The target was ribosome-binding factor A from Nitrospirota.

Target sequence: MHPFKRAQRVSGSLREDIAHVVLTKIKDPRLGFVTITDVSVAEDLKSARVFVSILKKENVEQSLKVLNSAAGFIRKEISKTLSMKVIPVLSFFEDKSMLYGSKIDKIFEKIHGDNHESTRESD

Starting nanobody (the binder), numbered sequentially along its chain: QVQLQESGGGLVQAGGSLRLSCAVSGSLFSLYALGWYRQAPGKQREFVASILPNGSTNYRDSVKGRFTISRDNAKNTVYLQMNSLKPEDTAVYYCNAIGLYYRSGEPPQEYWGQGTQVTVSS

The predicted pose of the binder on its target:
């Protein structure tokens, strides 16, 4: 298999596994609301850059600290469900995309119960 | 394509209980933020309860202590246990799912069910 295509295939599979661990198993109250938007695995498969979107900007720096401090735990958890020979070392970075900012803000309000909006027509 | 189907609605006397279920299609259920909303005739749709992938819950103040949201990831189902029902709880109840797993440059995905009627008689 071509090394570049293998890294691409692994990146897709790994993103889902990392997202599952972060979203379902990290319960640290200092971690803000996050989502995993991209994973970039090096061609040698030894390291991966994990990009996250953090909903409230005041939480970004602390959330990244929590995630990077938990990188070993996250790596250990995904190793339990993967058949990969090598599990990459993970580093977490902010996804600075602003493409859907207002829609993401509305989702945050719905999830936290601060929702004063009507249904379909207010969106 | 994610589809949501509510069930468990009906007519109940005040003080009674109902359990709503919402079956959600697709393999990413465990990564959804799930919620219940309700809409009475002539009123705006309002938030009732939500549950995140990590199990954290939120409730509208008027239902706290009476309603319990839960999820079963093995069955791809979210539940709303409604106890001590009052006539003001009468509404169509809607299930909602929000995709928390998306790629950069894609919109967050939001899905709604068709609704189930809950009627509480005095």
């Amino acid at each position: 298999m071509h090394p570049f295509k293998r890294a691409q295939r692994v990146s897709g599979s790994l993103r889902e596994d990392i997202a599952h661990v972060v979203l379902t198993k990290i319960k640290d109250p200092r971690l803000g609301f996050v989502t995993i938007t991209d994973v970039s695995v090096a061609e040698d498969l030894k390291s991966a850059r994990v990009f996250v979107s953090i909903l409230k900007k005041e939480n970004v720096e602390q959330s990244l600290k929590v995630l990077n401090s938990a990188a070993g735990f996250i790596r250990k958890e995904i190793s339990k469900t993967l058949s990969m020979k090598v599990i990459p070392v993970l580093s977490f970075f902010e996804d600075k995309s602003m493409l859907y900012g207002s829609k993401i803000d509305k989702i945050f309000e719905k999830i936290h119960g601060d929702n004063h909006e009507s249904t379909r027509e207010s969106d | 394509q994610v589809q949501l189907q509510e069930s468990g609605g009906g007519l109940v006397q005040a003080g009674g209980s109902l359990r709503l279920s919402c079956a959600v299609s697709g393999s990413l259920f465990s990564l959804y933020a799930l919620g219940w909303y309700r809409q009475a005739p002539g009123k705006q749709r309002e938030f009732v309860a939500s549950i995140l992938p990590n199990g954290s819950t939120n409730y509208r103040d008027s239902v706290k202590g009476r309603f319990t949201i839960s999820r079963d990831n093995a069955k791809n189902t979210v539940y709303l246990q409604m106890n001590s029902l009052k006539p003001e709880d009468t509404a169509v109840y809607y299930c909602n799912a929000i995709g928390l797993y998306y790629r950069s440059g894609e919109p967050p995905q939001e899905y709604w069910g068709q609704g189930t009627q809950v009627t509480v008689s005095s």

Every structure and binding outcome described here was computed, and none was measured.

## Variant 1: positions 28, 31, 52 and 102

The replacements L28R, L31F, L52K and Y102A together increased predicted affinity. In the binder's CDR1, Leu28 had only grazed the target's Glu16, whereas the positively charged Arg28 formed a salt bridge with it. Leu31 had rested against target His20 and Leu23, and the broader Phe31 covered Glu16, Ala19 and His20 on the same helix.

In CDR2, Leu52 had hardly reached target Ile111, while Lys52 lay against target Phe33. In CDR3, Ala102 gave up the tyrosine's packing on target Thr35 but kept a backbone hydrogen bond to Arg15. No single replacement could be credited, and all four were carried forward as the parent sequence.

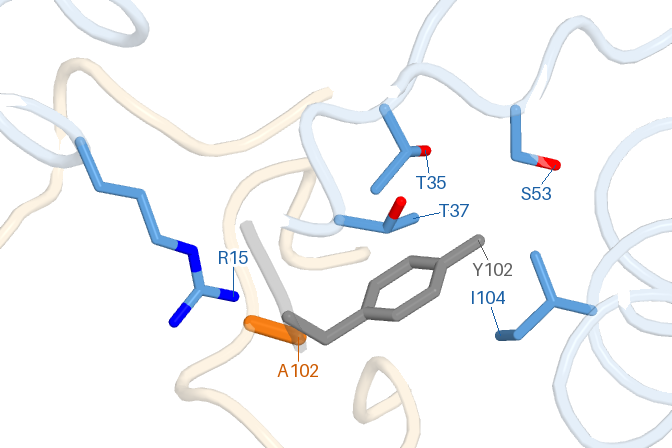
Y102A near target Arg15, Thr35 and Thr37, with the old side chain in gray, the new one in orange and target residues in blue. Each close-up shows one of several predicted models, with close polar atoms joined by dashes; only those that persist from model to model count as bonds in the text.

## Variant 2: position 31

F31E caused a large predicted loss. The binder's Phe31 had lain across target Glu16, Ala19 and His20, but the variant could not be docked reliably, so its contacts were unknown. Glutamate probably suited this spot poorly because it removed a hydrophobic ring and put a negative charge beside the acidic Glu16. The parent sequence kept Phe31.

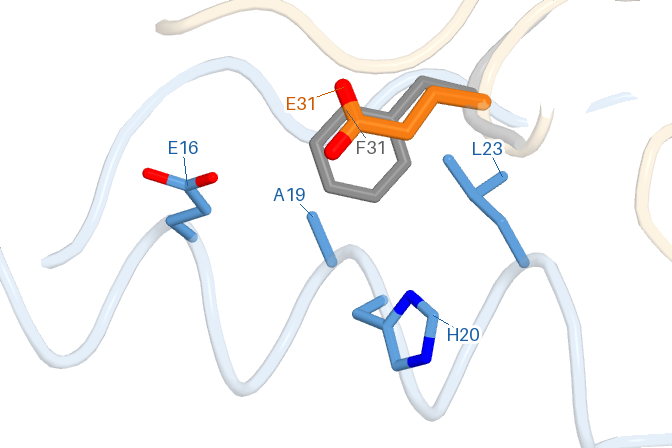
F31E laid onto the parent's pose, beside target Glu16, Ala19, His20 and Leu23.

## Variant 3: positions 28, 100, 101 and 105

The combination of R28S, L100I, Y101R and G105P was strongly disfavored by the calculation, and no dependable complex emerged. In the parent sequence, Arg28 had paired with target Glu16, Leu100 had packed against target Leu23, Phe33 and Phe108, and Tyr101 against target Arg15, Glu16 and Ala19. Gly105 had just brushed target Tyr100.

Serine could not supply the salt bridge, isoleucine moved a branch nearer the backbone, arginine risked repelling target Arg15, and proline restricted the loop. Any of these might have contributed, and none was retained.

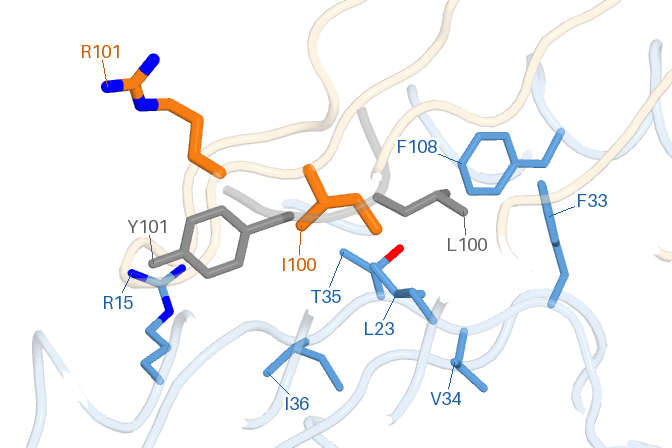
L100I and Y101R laid onto the parent's pose, near target Arg15, Leu23, Phe33 and Phe108.

## Variant 4: position 33

A33I was predicted to be highly damaging. The binder's Ala33, in CDR1, had touched the target's Phe33, and with isoleucine there the binder had no convincing placement. A hydrophobic neighbor does not guarantee room for a larger hydrophobic side chain, and the branched isoleucine may have crowded a close fit. Alanine stayed.

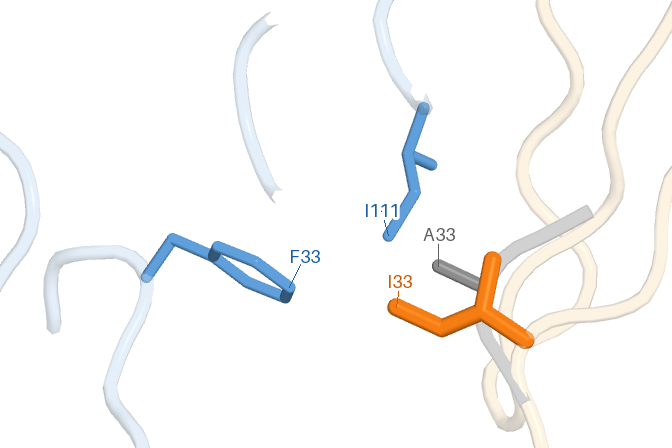
A33I with target Phe33 and Ile111.

## Variant 5: position 101

Predicted affinity decreased sharply with Y101A. The binder's Tyr101 had stretched along target Arg15, Glu16 and Ala19, and the alanine variant yielded no trustworthy complex. Since this replacement removed the side chain beyond its first carbon, the result suggested that the ring was a major anchor on that helix. Tyrosine was kept.

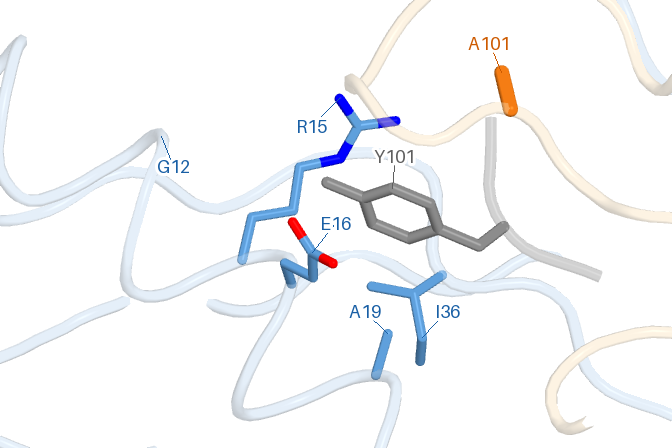
Y101A laid onto the parent's pose, facing target Arg15, Glu16 and Ala19.

## Variant 6: position 108

P108L was predicted to boost binding. Pro108, late in the binder's CDR3, had packed against target Ile104, whereas Leu108 reached target Leu55 and Ile107. The binder's Glu110 also regained contact with target Lys110, although its Leu100 lost contact with target Phe108. Leucine's longer reach into nonpolar surroundings, or the freer backbone, may have helped. This variant became the parent sequence.

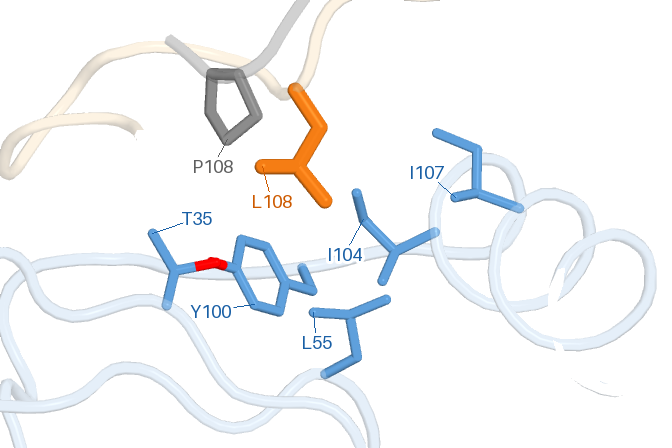
P108L among target Leu55, Ile104 and Ile107.

## Variant 7: position 99

G99L brought a predicted gain. Neither glycine nor leucine at this position in the binder's CDR3 made a lasting contact with the target, so the contacts did not explain the result. Leucine allows fewer backbone conformations than glycine and might have steadied the loop, but that was conjecture. Leu99 joined the parent sequence.

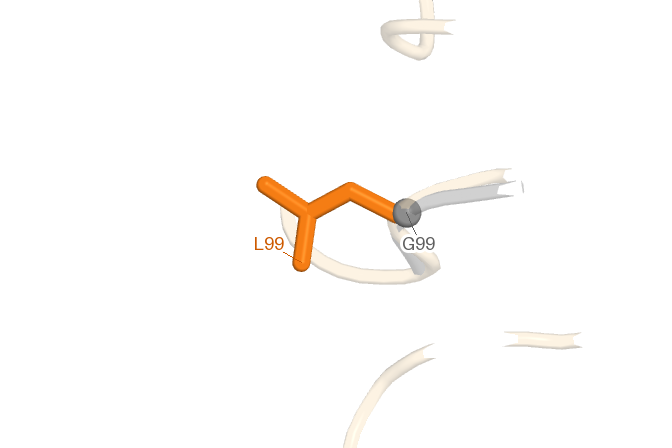
G99L, with no target residue close enough to be drawn.

## Variant 8: position 52

K52R was predicted to be tolerated, with essentially no change in binding. Both binder side chains packed against target Phe33, as might be expected of two long, positively charged residues. Elsewhere, the binder's Arg103 gained a salt bridge to target Asp38, while its Leu100 lost contact with target Phe33. The parent sequence retained lysine.

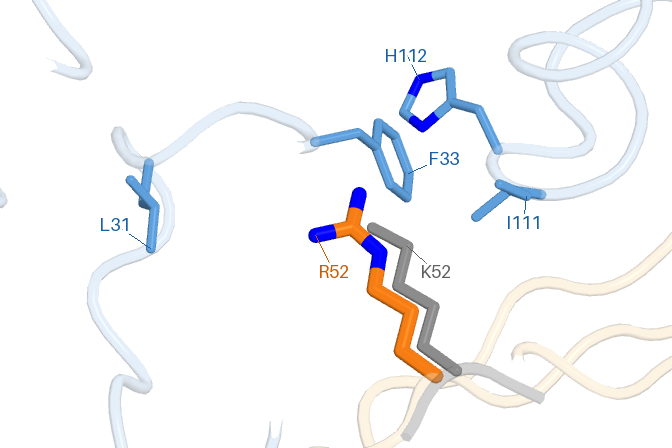
K52R near target Phe33, Ile111 and His112.

## Variant 9: positions 54, 59, 98 and 102

Together, N54L, Y59R, I98F and A102Y produced a large predicted loss, leaving no reliable model of the complex. The binder's Asn54, in CDR2, had hydrogen-bonded with target Leu23, Ile26 and Lys27 and packed against Thr24 and Lys27. Its Ile98 had rested on target Ile107, Ala102 had only skimmed the surface, and Tyr59 had made no persistent contact.

Leucine could not reproduce asparagine's side-chain hydrogen bond to the target's Ile26 backbone, and phenylalanine may have been too bulky at 98. Tyr102 had been accommodated in the starting design, making it a less obvious suspect. The causes could not be separated, and all four were dropped.

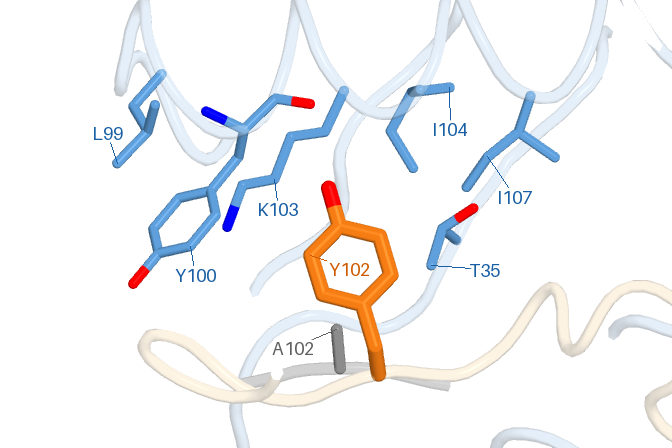
A102Y near target Thr35, Tyr100, Ile104 and Ile107.

## Variant 10: positions 28, 31, 52 and 58

The calculation strongly disfavored R28I, F31L, K52Y and N58K as a set. The binder's Ile28 only grazed target Glu16, losing the salt bridge. Phe31 had covered target Glu16, His20 and Leu23, whereas Leu31 touched Ala19 and His20. Tyr52 preserved the packing on target Phe33, and Lys58 settled against target His112, which Asn58 had scarcely reached.

The binder's framework Phe47 also gained contact with His112, so new contacts did not ensure a predicted gain. The weakened hold around target Glu16 was one plausible cause, and the parent sequence was unchanged.

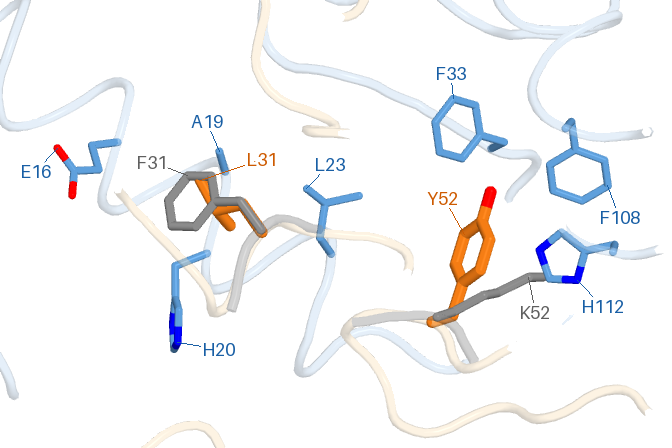
F31L and K52Y with target Glu16, Ala19, His20 and Phe33.

## Variant 11: position 98

Predicted affinity held about level with I98V. The binder's Ile98 had packed on target Ile107, and the smaller valine packed on Ile111, one helical turn away. The binder's Arg103 also formed a salt bridge with target Asp38. Either branched, nonpolar side chain apparently suited this hydrophobic helix face, and isoleucine remained.

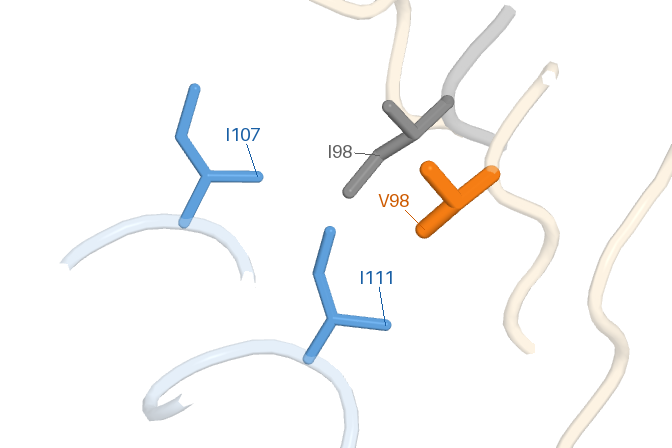
I98V beside target Ile107 and Ile111.

## Variant 12: position 104

S104A was predicted to diminish binding. The binder's Ser104, in CDR3, had hydrogen-bonded to target Asp95, while alanine, lacking a hydroxyl, made only glancing contact with target Thr37, Asp95 and Ser97. The binder shifted on the target, and its Arg103 gained a salt bridge to target Asp38, which evidently did not compensate. The hydroxyl probably helped position the loop, and serine was retained.

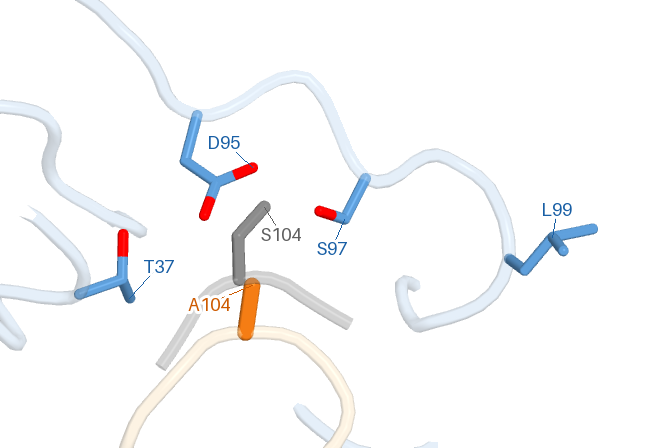
S104A near target Thr37, Asp95 and Ser97.

## Variant 13: position 103

With R103G, predicted affinity decreased. The binder's Arg103 had packed against target Arg15 despite their like charges, and glycine left only faint contact there. The binder's Tyr101 also lost its hydrogen bond to the backbone of target Glu16. Arginine's packing, or its support of the loop's shape, seemed to outweigh any repulsion, so it stayed in the parent sequence.

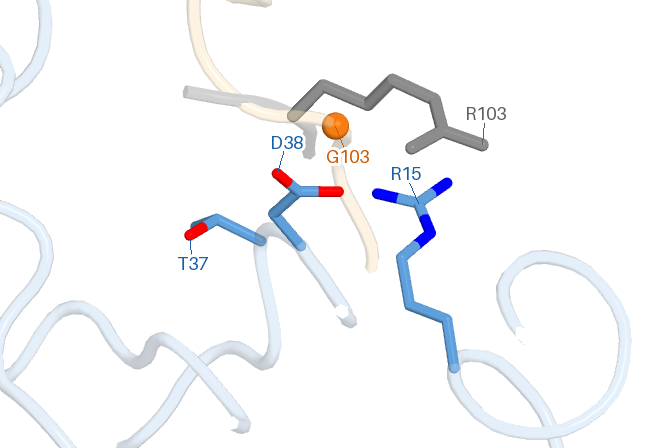
R103G with target Arg15, Thr37 and Asp38.

## Variant 14: position 108

L108R led to a predicted loss. In the current parent sequence, Leu108 only lightly touched target Thr35, Leu55 and Ile104. Arginine did more locally, forming a hydrogen bond to target Ser53 and a salt bridge to Asp105, and packing on target Phe108. However, the binder moved, and its Tyr101 lost the hydrogen bond to the target's Glu16 backbone. The new interactions may have come at the expense of the overall fit, and leucine was kept.

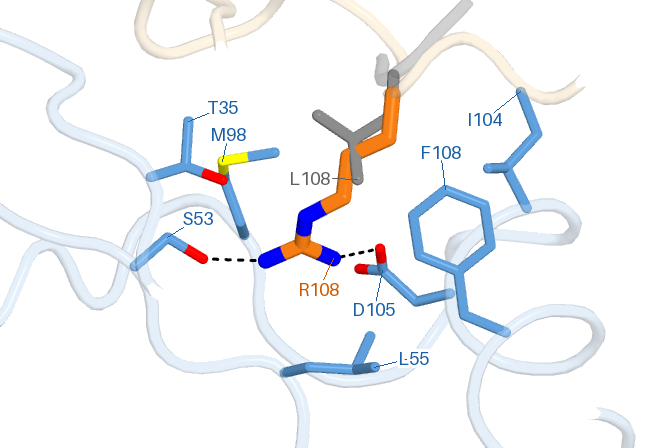
L108R among target Ser53, Asp105 and Phe108.

## Variant 15: positions 33, 100, 102 and 108

A33V, L100T, A102E and L108M were jointly predicted to be very damaging, and the variant found no credible binding position. In the parent sequence, Ala33 had packed on target Ile111 and Leu100 on target Leu23 and Phe33, while Ala102 and Leu108 had made only marginal contacts.

Valine may have crowded position 33, as isoleucine seemed to, and the shorter, more polar threonine probably covered the hydrophobic patch less well. The effects of the added charge at 102 and the methionine at 108 could not be isolated. None was carried forward.

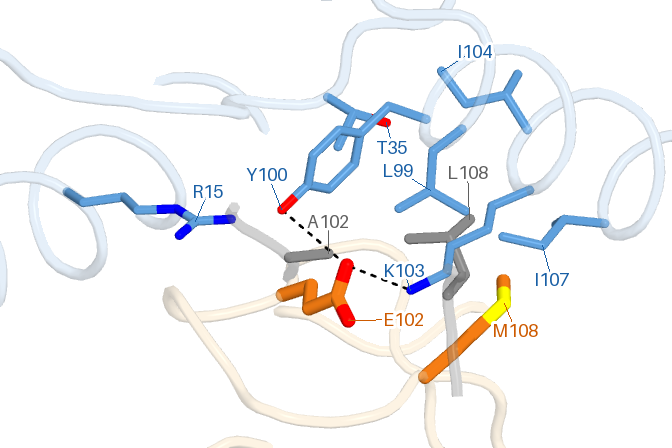
L108M and A102E near target Arg15, Thr35, Ile104 and Ile107.

## Variant 16: positions 28, 101, 104 and 108

Predicted affinity fell steeply with R28Q, Y101F, S104Y and L108N. The binder's Gln28 lost the salt bridge to target Glu16 and found no stable substitute. Phe101 still packed on target Arg15, Glu16 and Ala19, but lacked tyrosine's hydrogen bond to the Glu16 backbone. Tyr104 gave up serine's bond to target Asp95 and merely brushed Met98, while Asn108, like the leucine before it, hardly touched the target.

Three polar interactions disappeared at once, which plausibly explained the loss without showing which mattered most. The parent sequence stood.

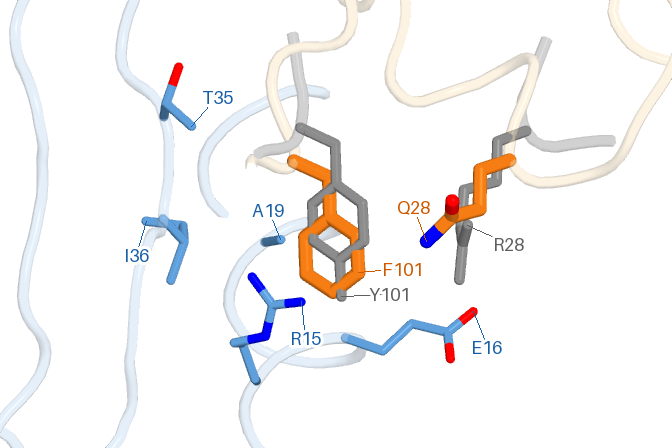
Y101F and R28Q beside target Arg15, Glu16 and Ala19.

## Variant 17: position 101

Y101L was disfavored by the calculation. The binder's Leu101 kept contact with target Arg15 and Glu16, but lost both the packing on Ala19 and the hydrogen bond to the Glu16 backbone. A new backbone hydrogen bond from the binder's Leu100 to target Thr35 did not make up the difference. The loss was milder than with alanine, suggesting that hydrophobic bulk supplied part of tyrosine's contribution. Tyrosine remained.

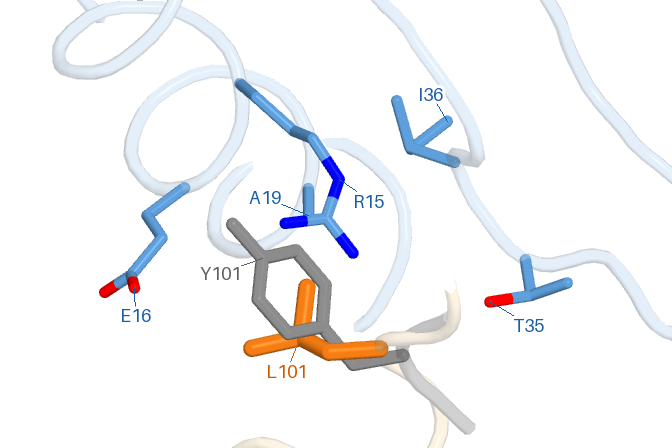
Y101L against target Arg15, Glu16 and Ala19.

## What the predictions favored

The best design was variant 7, carrying L28R, L31F, L52K, G99L, Y102A and P108L. It showed a large predicted gain over the starting nanobody, although its modelled interface was only moderately confident.

Final sequence: QVQLQESGGGLVQAGGSLRLSCAVSGSRFSFYALGWYRQAPGKQREFVASIKPNGSTNYRDSVKGRFTISRDNAKNTVYLQMNSLKPEDTAVYYCNAILLYARSGEPLQEYWGQGTQVTVSS

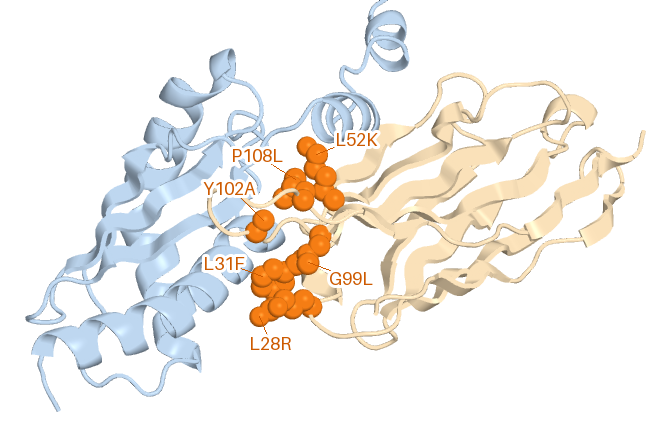
The final complex, with the target in pale blue, the binder in pale orange and side chains that differ from the start as orange spheres.

The predictions favored a firm hold on the target helix running from Arg15 to Thr24. Binder Tyr101 supplied a ring and a hydrogen-bonding hydroxyl, Phe31 a broad nonpolar surface, and Arg103 packing against Arg15. Binder Arg28 paired with Glu16 and Asn54 hydrogen-bonded to the loop after the helix, though neither was tested alone.

The hydrophobic surface of target Leu23, Phe33, Ile107 and Ile111 appeared to suit closely fitting binder side chains: alanine at 33, isoleucine or valine at 98, a long lysine or arginine at 52, and leucine at 100, which was only ever changed in combination. Target Asp95 was served by the small hydroxyl of binder Ser104. Leucine was also favored at binder positions 99 and 108, despite little or no direct contact in the final model.

The calculations argued against a negative charge at binder position 31, added bulk at 33, and trimming the side chains at 101, 103 or 104. They also disfavored arginine at 108, where a new salt bridge came with a shift of the binder and a lost hydrogen bond at Tyr101.